Scientist: The target is the STAS/SEC14 domain-containing protein from Rhizorhabdus dicambivorans.

Target sequence: MYEVDMTAALRHHMMEERSMSVTSGAYQLEFDPERQLLVVRMTGLWDSSTVRSYRTALVAQISSLKAGGRFPATIGALVDLREQAILPKDTAEAMQEVTENEWPTSNPAAVILSPSKIQKSQTGRMSVRLQNIAFFTEEQEALAWLKGYFAA

Starting minibinder: SKLARWLDALVASLEDNIDDPEEFESLFVAVKASQDKVFAKMIRETREAGEAGESENAGEEIEELEALYRLYTGKFGAVYEKYQERKAERQ

All structures and binding outcomes here are computed predictions, not measurements.

What happens to binding if we go with R5Y and S34A?

Colleague: Binder R5 only grazes target D47, while S34 rests against target I86 and hydrogen-bonds to its backbone. Predicted binding gets much weaker, and no reliable bound arrangement emerges. Alanine lacks serine's hydrogen-bonding hydroxyl, which may matter, but this step cannot separate the mutations.

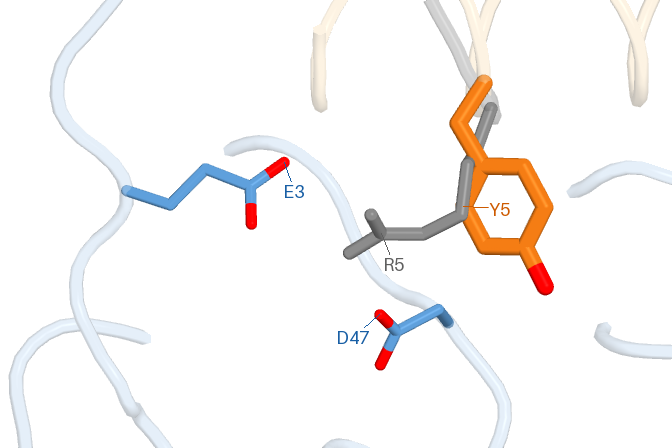
R5Y overlaid on the earlier pose near target E3 and D47, with the old side chain gray, the new one orange and target residues blue. Throughout, dashed lines are the polar contacts of just the one model drawn; the text follows the consensus of the predictions, so the two can differ.

Scientist: Is the K2L, V29P variant a poorer binder than the baseline, our best design so far?

Colleague: Binder K2 lies against target L45 and hydrogen-bonds to its backbone; V29 has no lasting target contact. Yes, it is predicted to be far poorer, with no clear placement. Leucine's side chain cannot hydrogen-bond, and proline may kink the second helix.

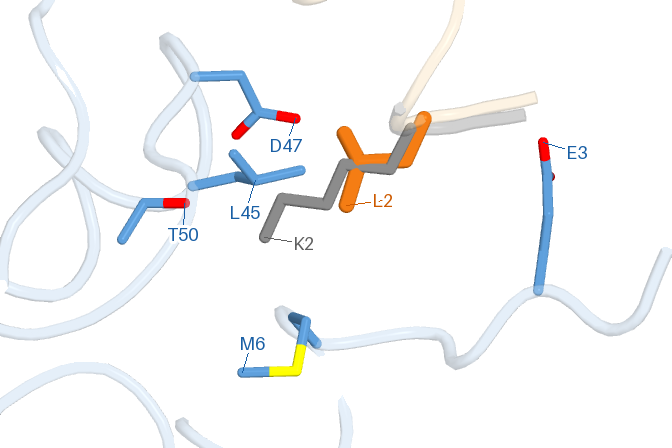
K2L overlaid on the earlier pose, with target E3, M6, L45, D47 and T50.

Scientist: Does binding rise after R5Y alone?

Colleague: This replaces just the arginine that brushes target D47. No, predicted binding falls. The tyrosine hydrogen-bonds to target D90, but binder K2 loses its hydrogen bond to target L45, and binder L3 and L10 lose their packing against target L45 and P88, respectively. The ring may shift the first helix. The drop is smaller than with both mutations, suggesting that S34A added harm.

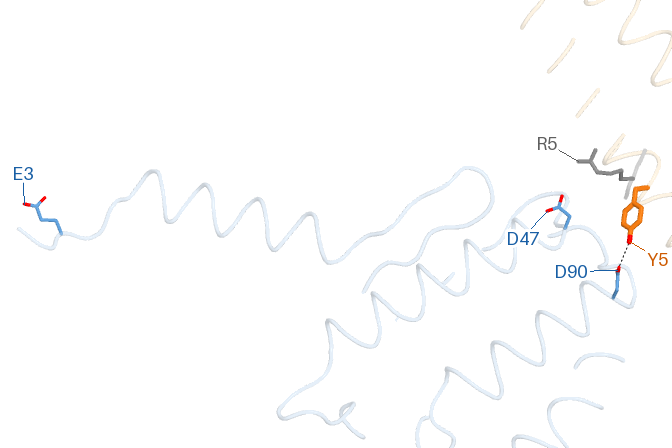
R5Y with target E3, D47 and D90.

Scientist: Is the Q35K, K82R variant a weaker or stronger partner for the target?

Colleague: Binder Q35, in the second helix, and K82, in the third, make no consistent target contact. Stronger, the prediction suggests, so both mutations enter the baseline. Neither new side chain engages the target, leaving the gain unexplained by contacts.

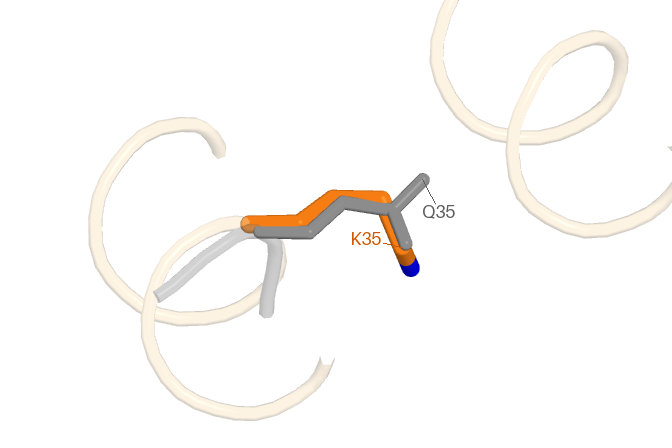
Q35K, with no target residue near enough to draw.

Scientist: What does K37I do to binding?

Colleague: Binder K37, in the second helix, hydrogen-bonds to the backbone of target R82 and forms a salt bridge with target E83. Modelled binding gets much weaker. Isoleucine finds no stable contact, probably because both interactions need lysine's reach and charged tip.

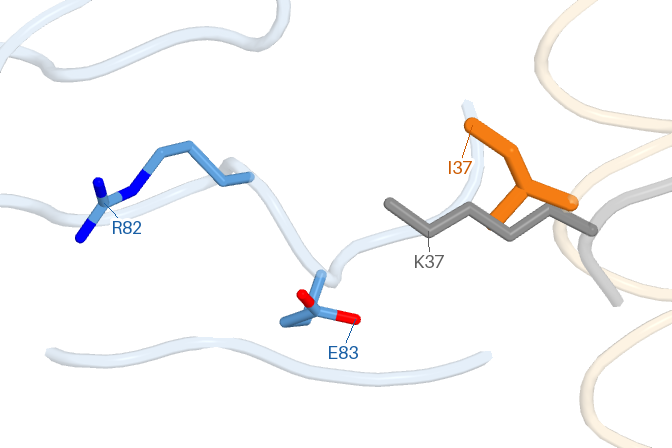
K37I with target R82 and E83.

Scientist: Do A9W and A30K make a poorer binder than the baseline?

Colleague: Binder A9 sits against target P88, and A30 skims target I86 and S116. Yes, a far poorer one in the prediction, without a dependable docking position. Either bulky replacement might crowd a space that suits alanine.

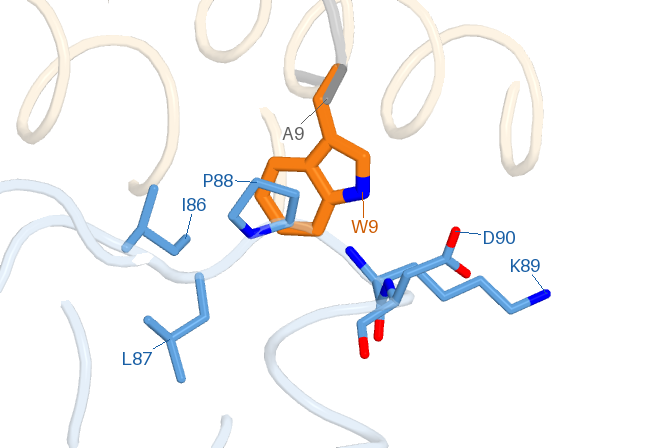
A9W overlaid on the earlier pose, with target I86, L87, P88, K89 and D90.

Scientist: Tell me whether binding rises after L10M and L27Q.

Colleague: Binder L10 nestles against target loop residues I86 and P88, while L27 lightly touches target I86 and K120. No, computed binding falls sharply, and the bound geometry is uncertain. Flexible methionine may fit the loop less snugly, or polar glutamine may disturb hydrophobic packing.

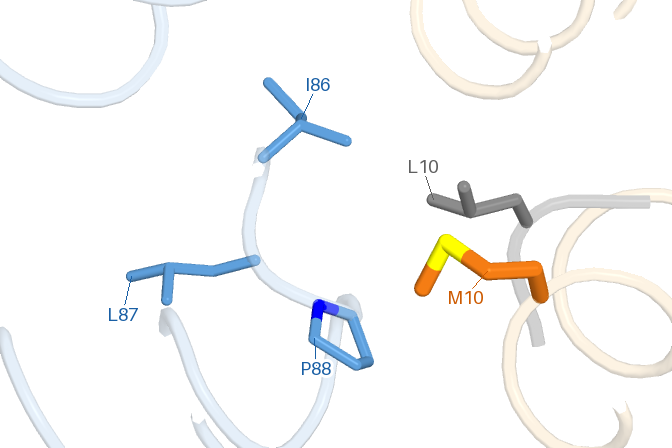
L10M with target I86, L87 and P88.

Scientist: With L3Q and A33F, is the binder a weaker or stronger partner?

Colleague: Binder L3 leans on target L45, and A33 just reaches target S116. Much weaker, it appears from the prediction, with no convincing complex. Glutamine gives up a hydrophobic pairing of leucines, and phenylalanine may be too large; either could be responsible.

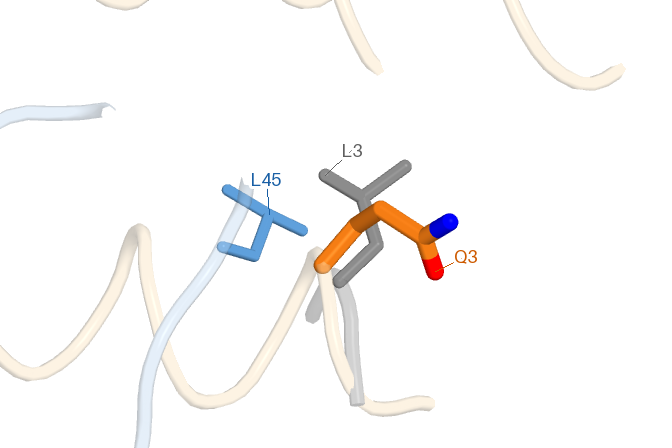
L3Q with target L45.

Scientist: What happens if we go with E23M?

Colleague: Binder E23, in the second helix, forms a salt bridge with target K120. Predicted binding gets much weaker, and the binder has no settled position. Methionine is also long but is uncharged, so the negative charge probably helps anchor this part of the helix.

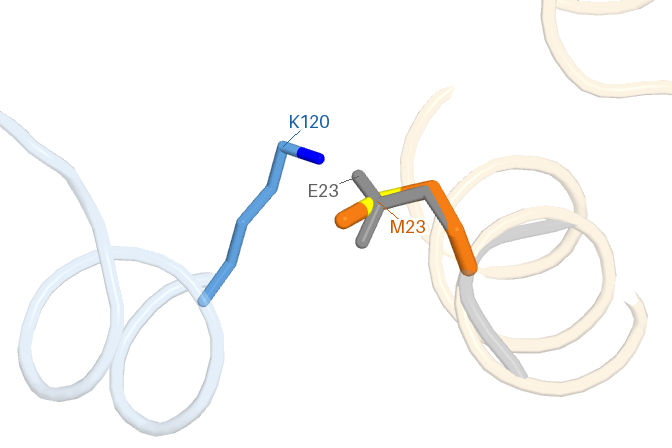
E23M overlaid on the earlier pose, with target K120.

Scientist: Is the L3M, W6T variant a poorer binder than the baseline?

Colleague: Both original residues contact target L45. Binder W6 also covers target A85 and P88 and hydrogen-bonds to the backbone of target I86. Yes, it is expected to be far poorer, and it cannot be placed reliably. Threonine is unlikely to span the surface that tryptophan covers, though L3M may contribute too.

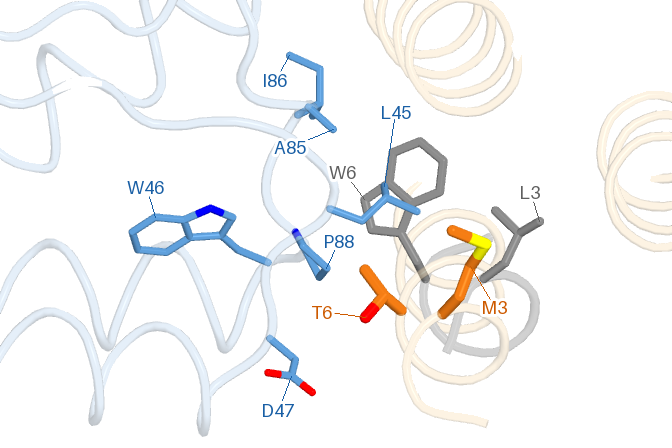
W6T and L3M with target L45, W46, D47, A85, I86 and P88.

Scientist: Does binding rise after K2W and L27N?

Colleague: In this baseline, binder K2 hydrogen-bonds to the backbone of target L45 and lies against both L45 and D47. Binder L27 grazes target I86 and K120. No, predicted binding falls steeply, leaving no trustworthy arrangement. Tryptophan may not fit where the slender lysine does. Position 27 also turns polar again, though again alongside another mutation.

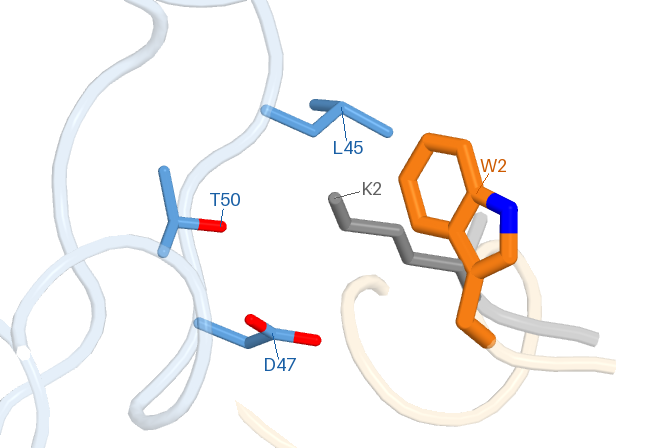
K2W overlaid on the earlier pose, with target L45, D47 and T50.

Scientist: Is the L10I, A30Q variant a weaker or stronger partner?

Colleague: Binder L10 presses against target I86 and P88, and A30 has only glancing contact with target I86 and S116. Much weaker, according to the prediction. Yet isoleucine keeps both partners, and glutamine packs against target I86, S116 and K117. The contacts don't explain the loss; touching more residues need not mean fitting better.

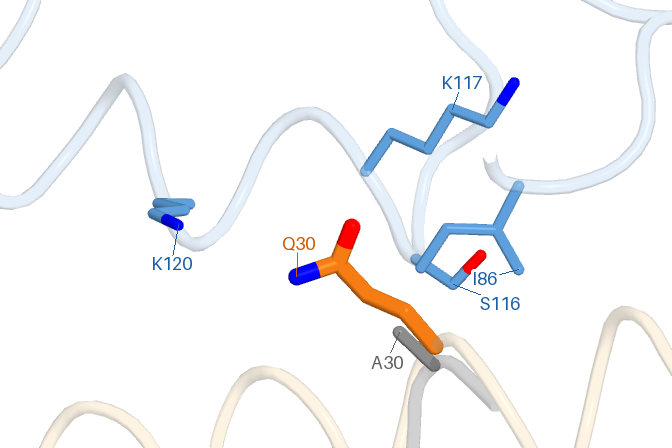
A30Q with target I86, S116, K117 and K120.

Scientist: How does binding respond to E23K and A30T?

Colleague: Binder E23 pairs with target K120, and A30 brushes target I86 and S116. Computed binding gets much weaker, with no well-defined complex. Reversing the charge probably turns attraction into repulsion, consistent with the loss after E23M. Threonine's branched side chain may add crowding.

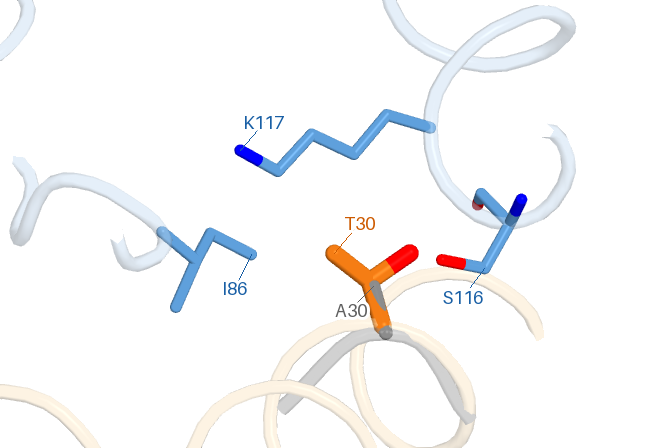
A30T overlaid on the earlier pose, with target I86, S116 and K117.

Scientist: Do S34F and K37R give a poorer binder than the baseline?

Colleague: Binder S34 touches target I86 and hydrogen-bonds to its backbone, while K37 links to the target's R82 backbone and E83 side chain. Yes, a far poorer binder is predicted, with its placement unresolved. Phenylalanine puts a large ring where a small hydroxyl was, and arginine keeps the charge but changes its geometry. Either might disrupt these polar contacts.

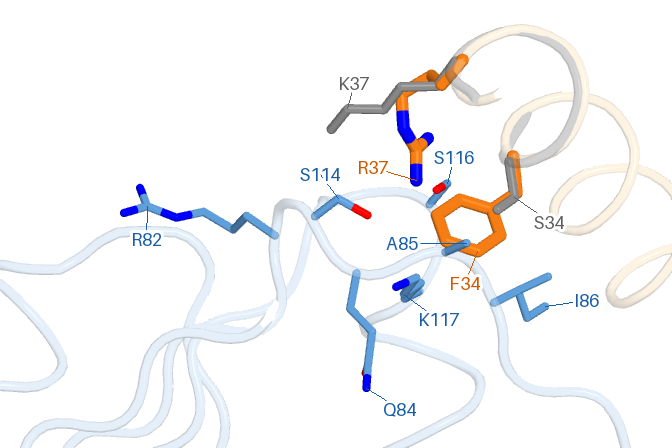
S34F and K37R overlaid on the earlier pose, with target R82, Q84, A85, I86, S114, S116 and K117.

Scientist: Tell me whether binding rises after D8E and Q84L.

Colleague: Binder D8, in the first helix, and Q84, in the third, have no persistent target contact. Yes, predicted binding rises, and both mutations join the baseline. Neither new residue holds on to the target, but binder D16 gains a salt bridge with target K89. Glutamate favors helices more than aspartate does, so an indirect effect is plausible, although neither mutation can take sole credit.

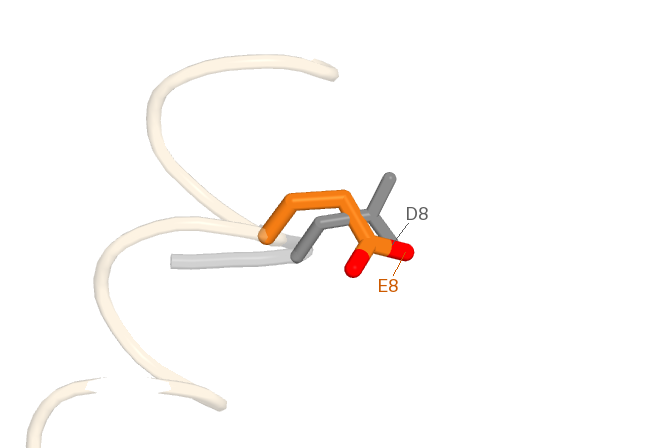
D8E, with no target residue near enough to draw.

Scientist: Is the S13D variant a weaker or stronger partner?

Colleague: Binder S13, in the first helix, hydrogen-bonds to the backbone of target K89. Stronger, it appears from the prediction, and this becomes the baseline. Aspartate keeps a hydrogen bond to that backbone and adds packing against target P88 and K89, while binder D16 loses its salt bridge. The closer fit may outweigh that loss, and a negative charge plausibly suits the nearby lysine.

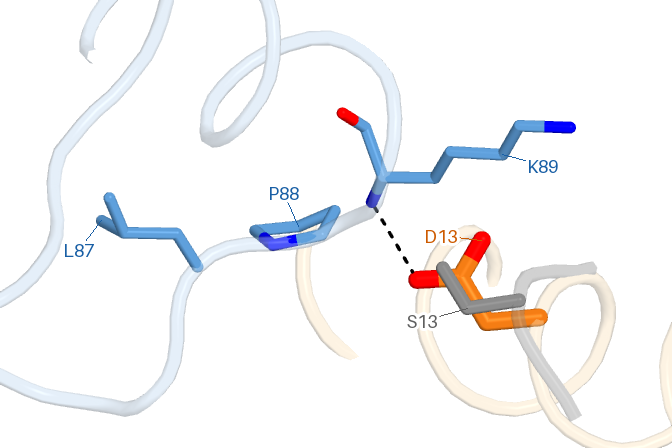
S13D with target L87, P88 and K89.

Scientist: What happens to binding with L10P?

Colleague: Binder L10 rests on target I86 and P88. Predicted binding gets much weaker, with no credible bound arrangement. Proline has less hydrophobic reach and lacks the backbone NH that a helix uses, so it probably harms both the contact and the first helix.

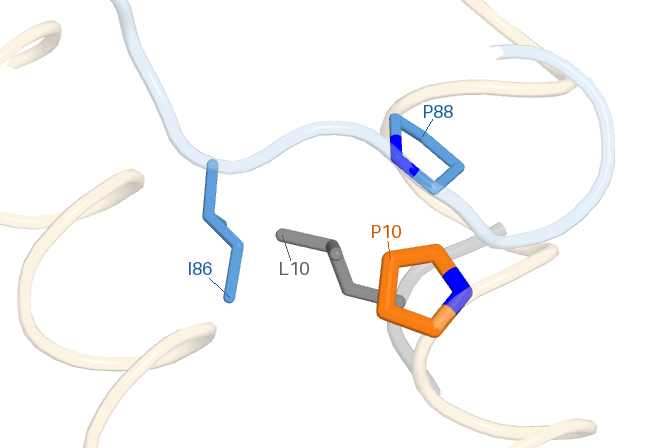
L10P overlaid on the earlier pose, with target I86 and P88.

Scientist: Which design comes out best overall?

Colleague: The one carrying D8E, S13D, Q35K, K82R and Q84L: SKLARWLEALVADLEDNIDDPEEFESLFVAVKASKDKVFAKMIRETREAGEAGESENAGEEIEELEALYRLYTGKFGAVYERYLERKAERQ

It is predicted to bind far better than the starting design, and its interface is modelled with confidence.

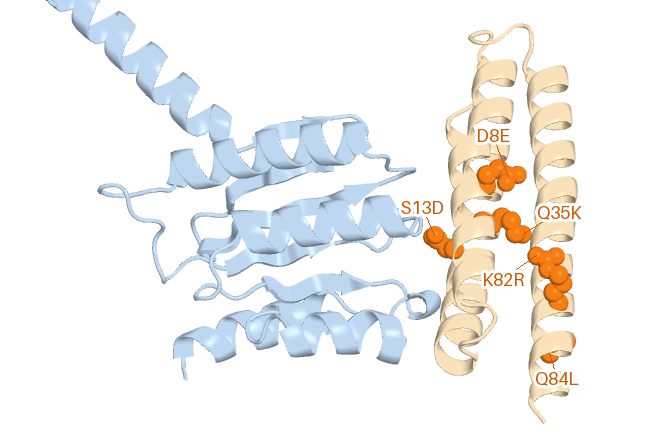
The final complex, with the target pale blue, the binder pale orange and side chains that differ from the start as orange spheres.

Scientist: So what does this target want from a binder?

Colleague: The predictions favor hydrophobic cover for target L45 and the loop from A85 to P88, together with hydrogen bonds to the target's backbone. On the binder's first helix, that means a broad tryptophan at 6, leucines at 3 and 10 and a small alanine at 9, flanked by hydrogen bonds from K2 and D13. On its second helix, V38 meets target L45, and the small, polar S34 bonds to target I86.

They also favor complementary charges: lysine at binder position 37 for target E83, and glutamate at 23. Binder E23 pairs with target K120 at the start, but in the final design it forms a salt bridge with target R125 and, like binder S26, hydrogen-bonds to target S121. Positions away from the interface are worth varying too, since most of the retained mutations lie there.

The predictions argue against removing the charge at binder position 23 or 37, proline at 10 and tyrosine at 5. They also discourage larger side chains at 9, 30, 33 and 34, polar ones at 3 and 27, hydrophobic ones at 2 and a small one at 6, though those warnings rest on paired mutations and are less certain.